Side-chain swaps in a minibinder designed against CheW

The target was the chemotaxis protein CheW from a Bdellovibrionales bacterium.

Target sequence: MGNKEKYICFKLGDELFASPLSKVVEIYQLQDLEPIKKGVSIFLGNFNAGALEIPLLDLAKIVGRKNKTTQHEESCIVIFDLSDGPWGALVENLEGIITFDSSDIQGYSEPDSPIYGKAMGVKNTYKLINPEKMVNKIDRLRWSSNKYQTAS

Starting binder sequence: MDDDEFLEEMRKKLKEAGFFNSPKAKEIFKQFREFIINDDSMDISDFSNETRIFIVRLLLEYERKQK

The predicted pose of the binder on its target:
Amino acid sequence: MGNKEKYICFKLGDELFASPLSKVVEIYQLQDLEPIKKGVSIFLGNFNAGALEIPLLDLAKIVGRKNKTTQHEESCIVIFDLSDGPWGALVENLEGIITFDSSDIQGYSEPDSPIYGKAMGVKNTYKLINPEKMVNKIDRLRWSSNKYQTAS
Amino acid sequence: MDDDEFLEEMRKKLKEAGFFNSPKAKEIFKQFREFIINDDSMDISDFSNETRIFIVRLLLEYERKQK
Repeated sequence: MGNKEKYICFKLGDELFASPLSKVVEIYQLQDLEPIKKGVSIFLGNFNAGALEIPLLDLAKIVGRKNKTTQHEESCIVIFDLSDGPWGALVENLEGIITFDSSDIQGYSEPDSPIYGKAMGVKNTYKLINPEKMVNKIDRLRWSSNKYQTAS
Repeated sequence: MDDDEFLEEMRKKLKEAGFFNSPKAKEIFKQFREFIINDDSMDISDFSNETRIFIVRLLLEYERKQK
């Protein structure tokens, strides 16, 4: 009872992933946003949500798929509440919200990856992403530097 | 907020979003009730993208009000 937690579930390519719903602040449709500035490395760009400028992450690249996240009409941006502020991640499809008991989760880690385990659902297995680890310290500094730069 | 109050608020929001009395609205509400009462899962893969986002936003609102 007290060891159940809800997860938002989504696709990147043919693979299924999940993250704690408690870390999600908001969801946006990609087509509802202003044009996204071109980013570098794991950044697809950034966008404005009200007064906030939010970085948009290429989550497929981050989890080691080597292909960038596909942008199509069903693509969504999941906003995660990270310790240093809100960060957006592009996902290819929302699949559902699943409650997993701690007994449904098998912990493991992948090198240089936010993956911390897998959750076994009734029909599918989901790789678990820790949103706090989507961006390493170096890439967080790159974002901060660009965010605070002004024209000379 | 208790579960009955949230379910009634959900019913109102479905009506406001134009899902009133449709089979889609009944299915969404059924899944929400099961999700709330039974700590169940909610598979939204068969809905349109707009409906999926609407549903997730309602769930986020529910989770916030549990604090």

All structures and all changes in binding described here were computed, and none was measured.

Design 1. The swaps M42→K, D43→E and R57→S were made together in the starting binder, which served as the first baseline. In the binder's loop, M42 had formed a backbone-to-backbone hydrogen bond with target I97, and D43 had grazed target E95 and G96. On helix 3, R57 had rested against target E26, formed a salt bridge with it and hydrogen-bonded to the backbone of target I27. The design was predicted to bind worse, and the swaps were dropped. It could not be placed reliably on the target, so its contacts were unknown. Serine lacks the reach and charge of arginine, which made the loss of the E26 pairing a plausible cause, but the loop swaps may also have contributed.

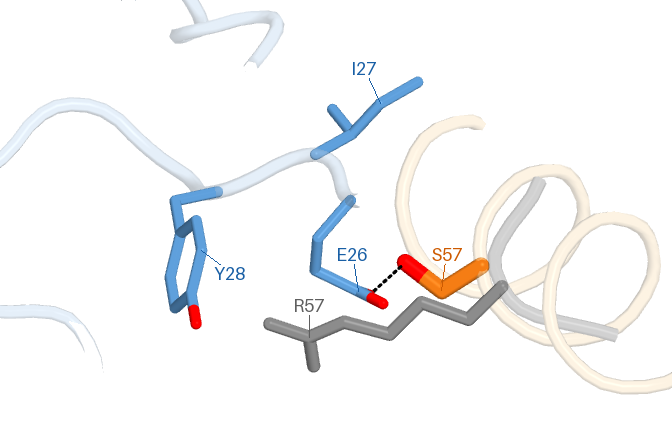
The R57→S swap with target E26, I27 and Y28; in the close-ups, the old side chain is gray, the new one orange and the target's residues blue. Dashes in these pictures mark polar contacts in a single prediction; the text goes by what most predictions agree on, which may be fewer bonds.

Design 2. The swap E63→V replaced a helix 3 glutamate that had lain against target K6 and L21 and formed a salt bridge with K6. Predicted binding was essentially unchanged, and the baseline was kept. V63 retained contact with L21 but no longer touched K6. The salt bridge may have been worth little, as is common for charge pairs exposed to water, or a nonpolar neighbor for L21 may have offset its loss.

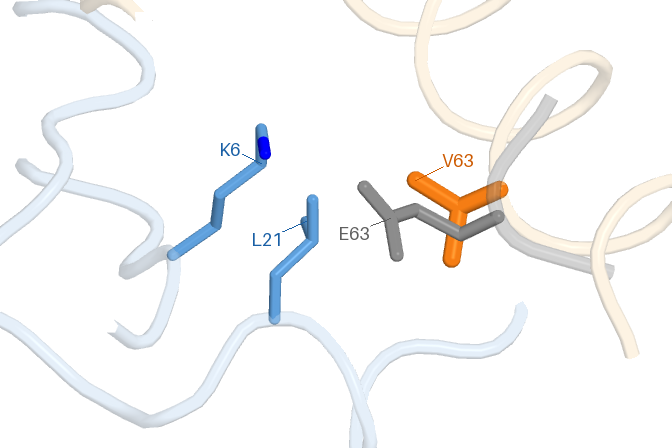
The E63→V swap beside target K6 and L21.

Design 3. The same glutamate, with its contacts to target K6 and L21, was exchanged in E63→I. This design was predicted to bind about as well as the baseline and was not adopted. Like valine, isoleucine touched only L21. Its extra carbon brought no evident benefit, which suggested that added nonpolar bulk had little to gain here.

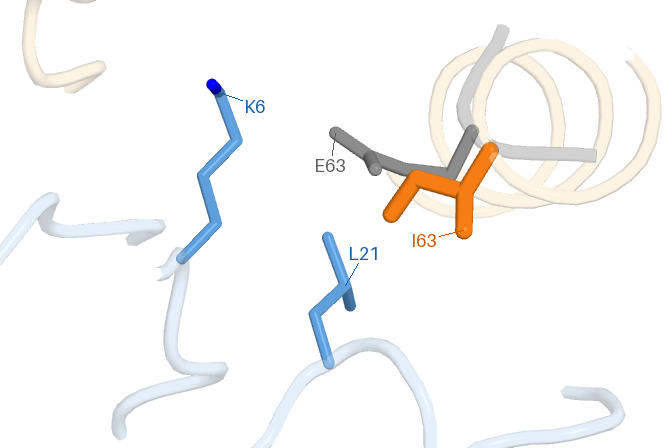
The E63→I swap beside target K6 and L21.

Design 4. Adjacent loop residues were changed by D40→E and S41→P. The backbone of D40 had hydrogen-bonded to target T99, while S41 had sat against target I98 and hydrogen-bonded to the T99 backbone. The pair was predicted to bind better and became the baseline. E40 made no lasting contact with the target, and P41 only brushed target I97 and I98. Binder D39 moved its salt bridge from target K6 to K4, binder N49 gained a hydrogen bond to the backbone of target S75, and binder R52 lost one to the backbone of target L94. These contacts did not clearly explain the gain. Proline restricts the backbone and may have held the loop in a favorable shape, although neither swap was tested alone.

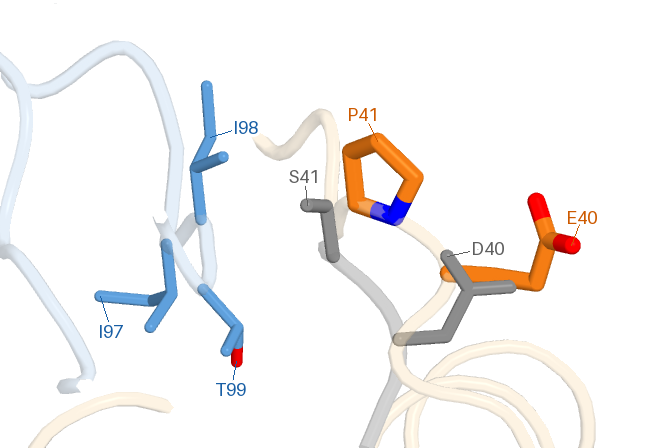
The S41→P and D40→E swaps with target I97, I98 and T99.

Design 5. In L60→T, threonine replaced a helix 3 leucine that had nestled against target L21 and V24. The prediction was for worse binding, so leucine stayed. T60 made only faint contact with either residue. Being shorter and partly polar, threonine probably left this hydrophobic patch poorly covered.

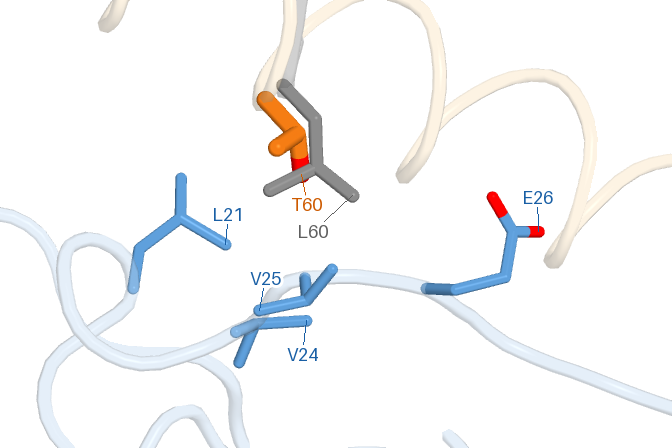
The L60→T swap with target L21, V24, V25 and E26.

Design 6. This design combined M42→I and I44→L in the loop with L59→M on helix 3. M42 and I44 had formed backbone-to-backbone hydrogen bonds with target I97 and E95, respectively. I44 had also lain against target G96, and L59 against target I97. Better binding was predicted, and all three swaps entered the baseline. The backbone bonds survived, while I42 added packing against I97, L44 spread over target L94, E95 and G96, and M59 reached target K6 and L21 as well as I97. Binder S45 lost its backbone bond and close contact with E95. The gain plausibly came from fuller nonpolar coverage of the target's strand and its surroundings, but it could not be assigned to any one swap.

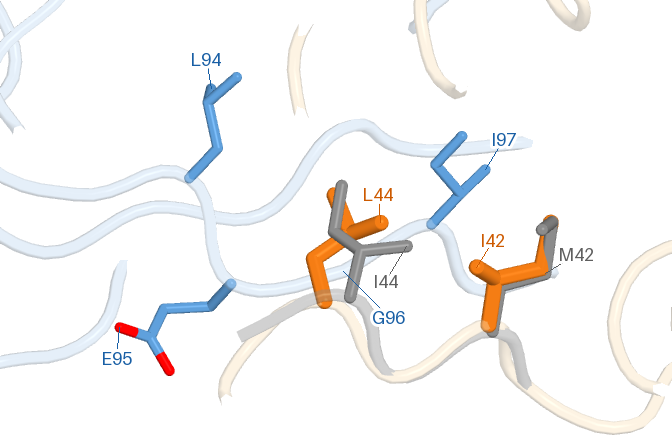
The I44→L and M42→I swaps along target L94, E95, G96 and I97.

Design 7. The swap S45→T added a methyl group to a loop serine that now only skimmed target E95. It made no appreciable difference to predicted binding and was not carried forward. T45 sat more closely against E95, but a small nonpolar contact with a charged residue presumably offered little.

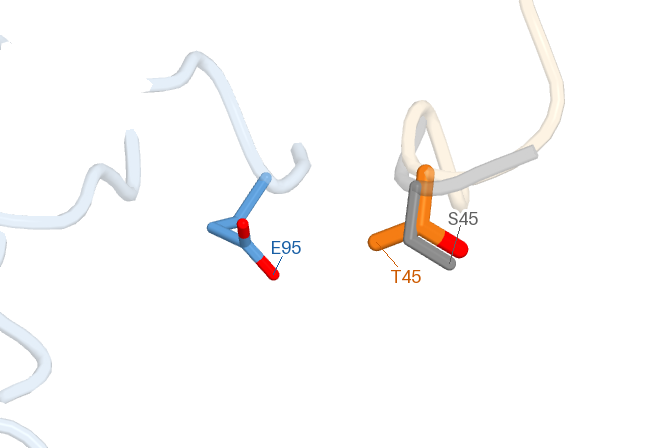
The S45→T swap next to target E95.

Design 8. The swap D46→I altered a loop aspartate that had no persistent contact with the target. The design was predicted to bind better and replaced the baseline. I46 made no persistent contact either, so the contacts offered no explanation. Removing a negative charge in the same loop that ran past target E95 may have eased repulsion, or isoleucine may have steadied the binder's own structure. Both ideas remained conjecture.

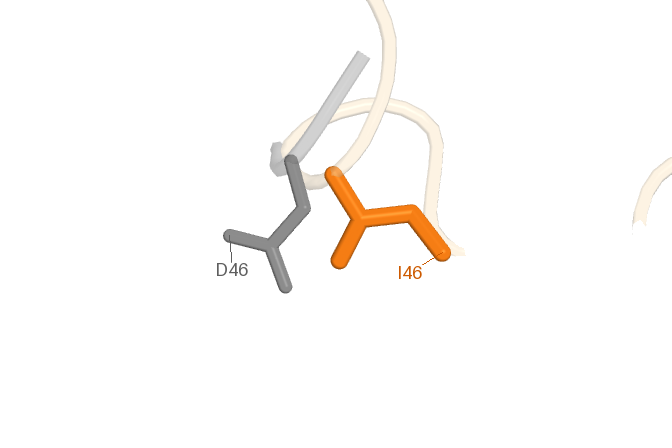
The D46→I swap, with no target residue near enough to be drawn.

Design 9. On helix 2, F35→S exchanged a phenylalanine whose ring had pressed against target K6, I97 and I98. The serine variant was predicted to bind better, and it became the baseline. S35 only grazed K6, and binder E63 lost both its close contact and its salt bridge with that lysine. An improvement that came with less contact was not explained by the interface alone. The bulky ring may have crowded the site or constrained the neighboring loop, in which case a small side chain would have let the binder settle more comfortably.

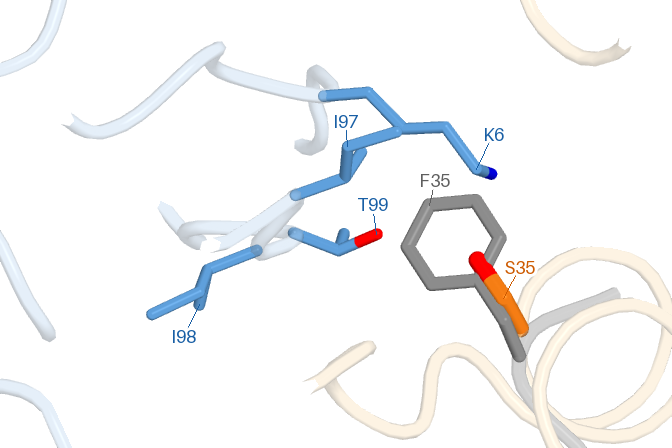
The F35→S swap with target K6, I97, I98 and T99.

Design 10. The swap R52→K changed a helix 3 arginine that had formed a salt bridge with target E74 and leaned on target L94. Predicted binding stayed about level, and arginine was retained. K52 preserved both interactions and added a hydrogen bond to the L94 backbone, while binder E63 regained its salt bridge with target K6. Either long, positively charged side chain appeared adequate, probably because each could lay its carbon chain on L94 and present its charge to E74.

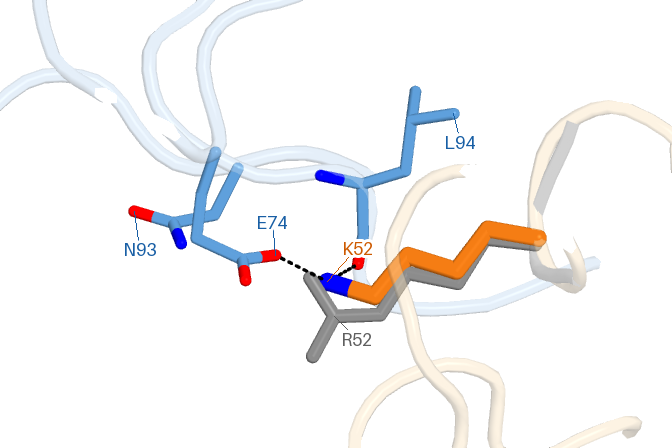
The R52→K swap with target E74, N93 and L94.

Design 11. The swap E63→R reversed the charge of a helix 3 residue that, in this baseline, only lightly touched target K6 and L21. The design was predicted to bind neither better nor worse, and the baseline stood. R63 lay against target L21 and S22. Target K6 gained hydrogen bonds from binder S35 and a salt bridge with binder D39. Since glutamate, valine, isoleucine and arginine had all given similar results, position 63 appeared to contribute little that depended on its charge or shape.

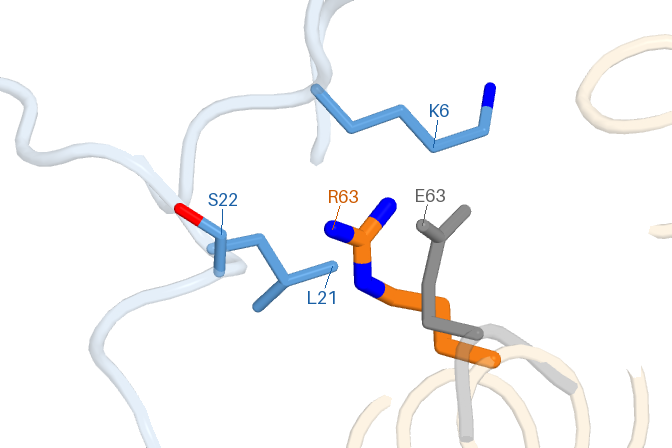
The E63→R swap with target K6, L21 and S22.

Design 12. The swaps I36→Q and D39→W were introduced together. I36, on helix 2, had made slight contact with target K6, and D39, in the loop, had formed a salt bridge with target K4 and rested on target T99. This design was predicted to bind far worse and was discarded. Q36 had no stable target contact. W39 lay against target G96 and I97 and formed a backbone-to-backbone hydrogen bond with I97, the partner of binder I42 in the baseline. Binder M59 also lost its contact with target L21. The pattern suggested that the loop had shifted along the target's strand. Trading a small acid for a large ring, and so losing the K4 salt bridge, was a likely cause, though a contribution from Q36 could not be excluded.

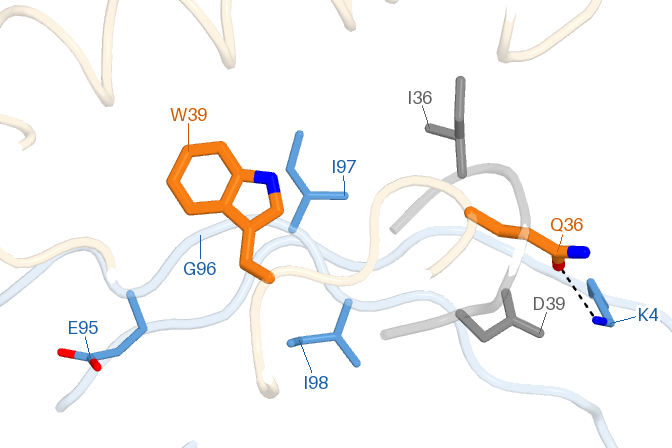
The D39→W and I36→Q swaps with target K4, E95, G96, I97 and I98, shown with the old binder superimposed on the new pose.

Design 13. The binder's C-terminal lysine, which had no regular contact with the target, was changed by K67→Q. No real change in binding was predicted, and the swap was not kept. Q67 likewise stayed clear of the target, as might be expected at a free chain end. The salt bridge between binder E63 and target K6 reappeared, again without evident benefit.

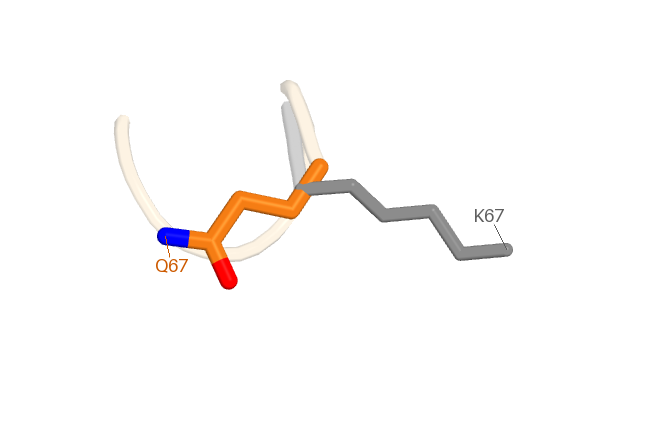
The K67→Q swap, with no target residue within drawing range.

Design 14. The swap I36→V on helix 2 was paired with V56→L on helix 3. I36 had just reached target K6, whereas V56 had fitted against target I8 and I27. Together they were predicted to bind worse, leaving the baseline in place. V36 made no sustained target contact. L56 touched target L94 and I97 in addition to I8 and I27, and binder N49 gained a hydrogen bond to the backbone of target E74. More contact therefore did not mean a better design. Leucine may have overfilled a space that suited valine. However, both designs that replaced I36 were predicted to bind worse, so that isoleucine may have mattered too, perhaps within the binder's own fold.

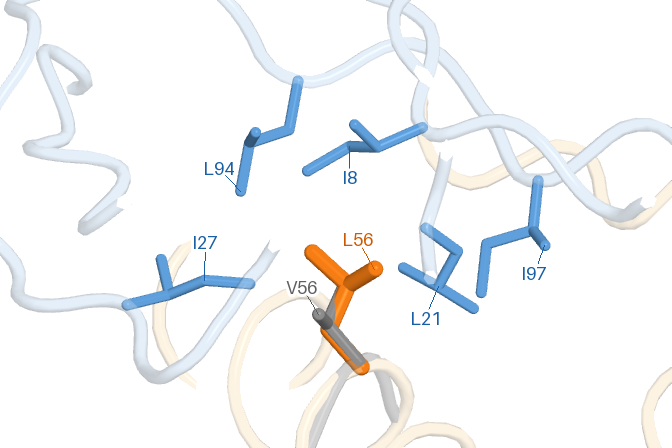
The V56→L swap among target I8, L21, I27, L94 and I97.

Design 15. In N49→L, leucine took the place of a helix 3 asparagine that had rested against target E74. The design matched the baseline in predicted binding, more or less, and was not taken forward. L49 touched target Q29 and C76 as well as E74. Binder R52 gained a hydrogen bond to the backbone of target L94, but binder I53 lost its contact with C76. The leucine seemed partly to have taken over a surface that I53 already covered, which could account for the lack of a net gain.

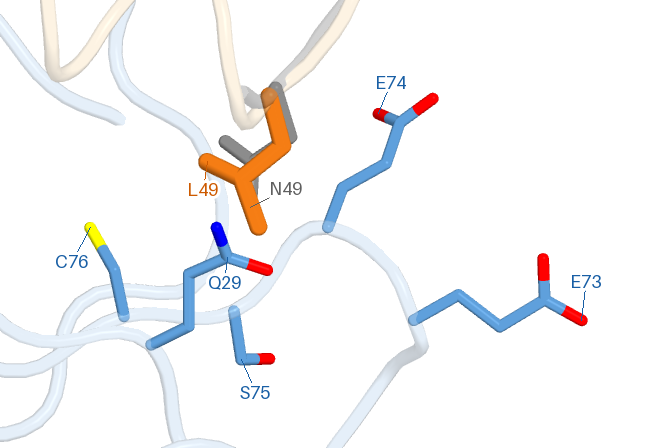
The N49→L swap with target Q29, E73, E74, S75 and C76.

Design 16. The swap S22→G removed the side chain of a binder loop serine that had made no consistent contact with the target. Predicted binding was much the same, and serine was retained. G22 did not engage the target either, and any added flexibility in this loop apparently mattered little.

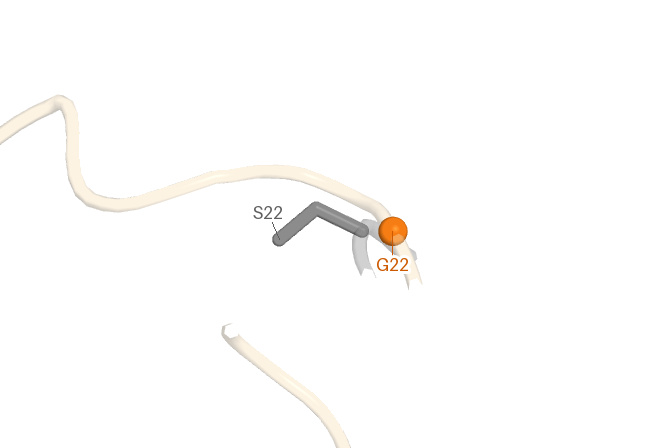
The S22→G swap, with no target residue close enough to be shown.

The best design overall was design 9, which carried F35→S, D40→E, S41→P, M42→I, I44→L, D46→I and L59→M. It was predicted to bind far better than the starting binder, and its interface was modelled with confidence.

Final binder sequence: MDDDEFLEEMRKKLKEAGFFNSPKAKEIFKQFRESIINDEPIDLSIFSNETRIFIVRLMLEYERKQK

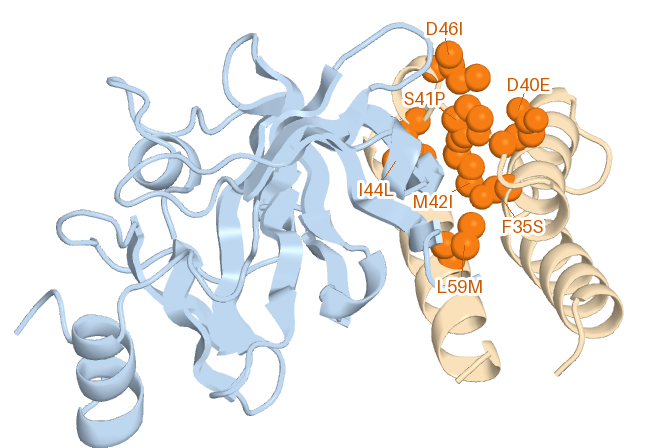
The whole final complex, with the target in pale blue, the binder in pale orange and the side chains that differ from the start as orange spheres.

The predictions favored a binder that paired a loop with the target's L94–T99 strand and laid a helix across the adjacent hydrophobic surface. In the loop, binder I42 and L44 formed backbone hydrogen bonds with target I97 and E95 and covered the strand with aliphatic side chains. Binder P41 rested on target I98, and the small, acidic D39 paired with target K4. On helix 3, the favored side chains were nonpolar and matched to the available space: I53 against target I27, Q29 and C76, V56 against target I8 and I27, M59 against target K6, L21 and I97, and L60 against target L21 and V24. Long, positively charged side chains met the target's acids, with arginine or lysine at binder position 52 for E74 and arginine at 57 for E26. Serine was preferred to phenylalanine at binder position 35, and isoleucine to aspartate at 46, for reasons the contacts did not reveal. Binder positions 22, 45, 49, 63 and 67 tolerated the swaps tried.

The predictions most directly disfavored a short, polar side chain at binder position 60. They also argued for caution over removing the charge at 57, placing a bulky ring at 39, enlarging V56 or replacing I36, although each of these was tested only alongside other swaps. Added contacts were not in themselves a reliable sign of better predicted binding.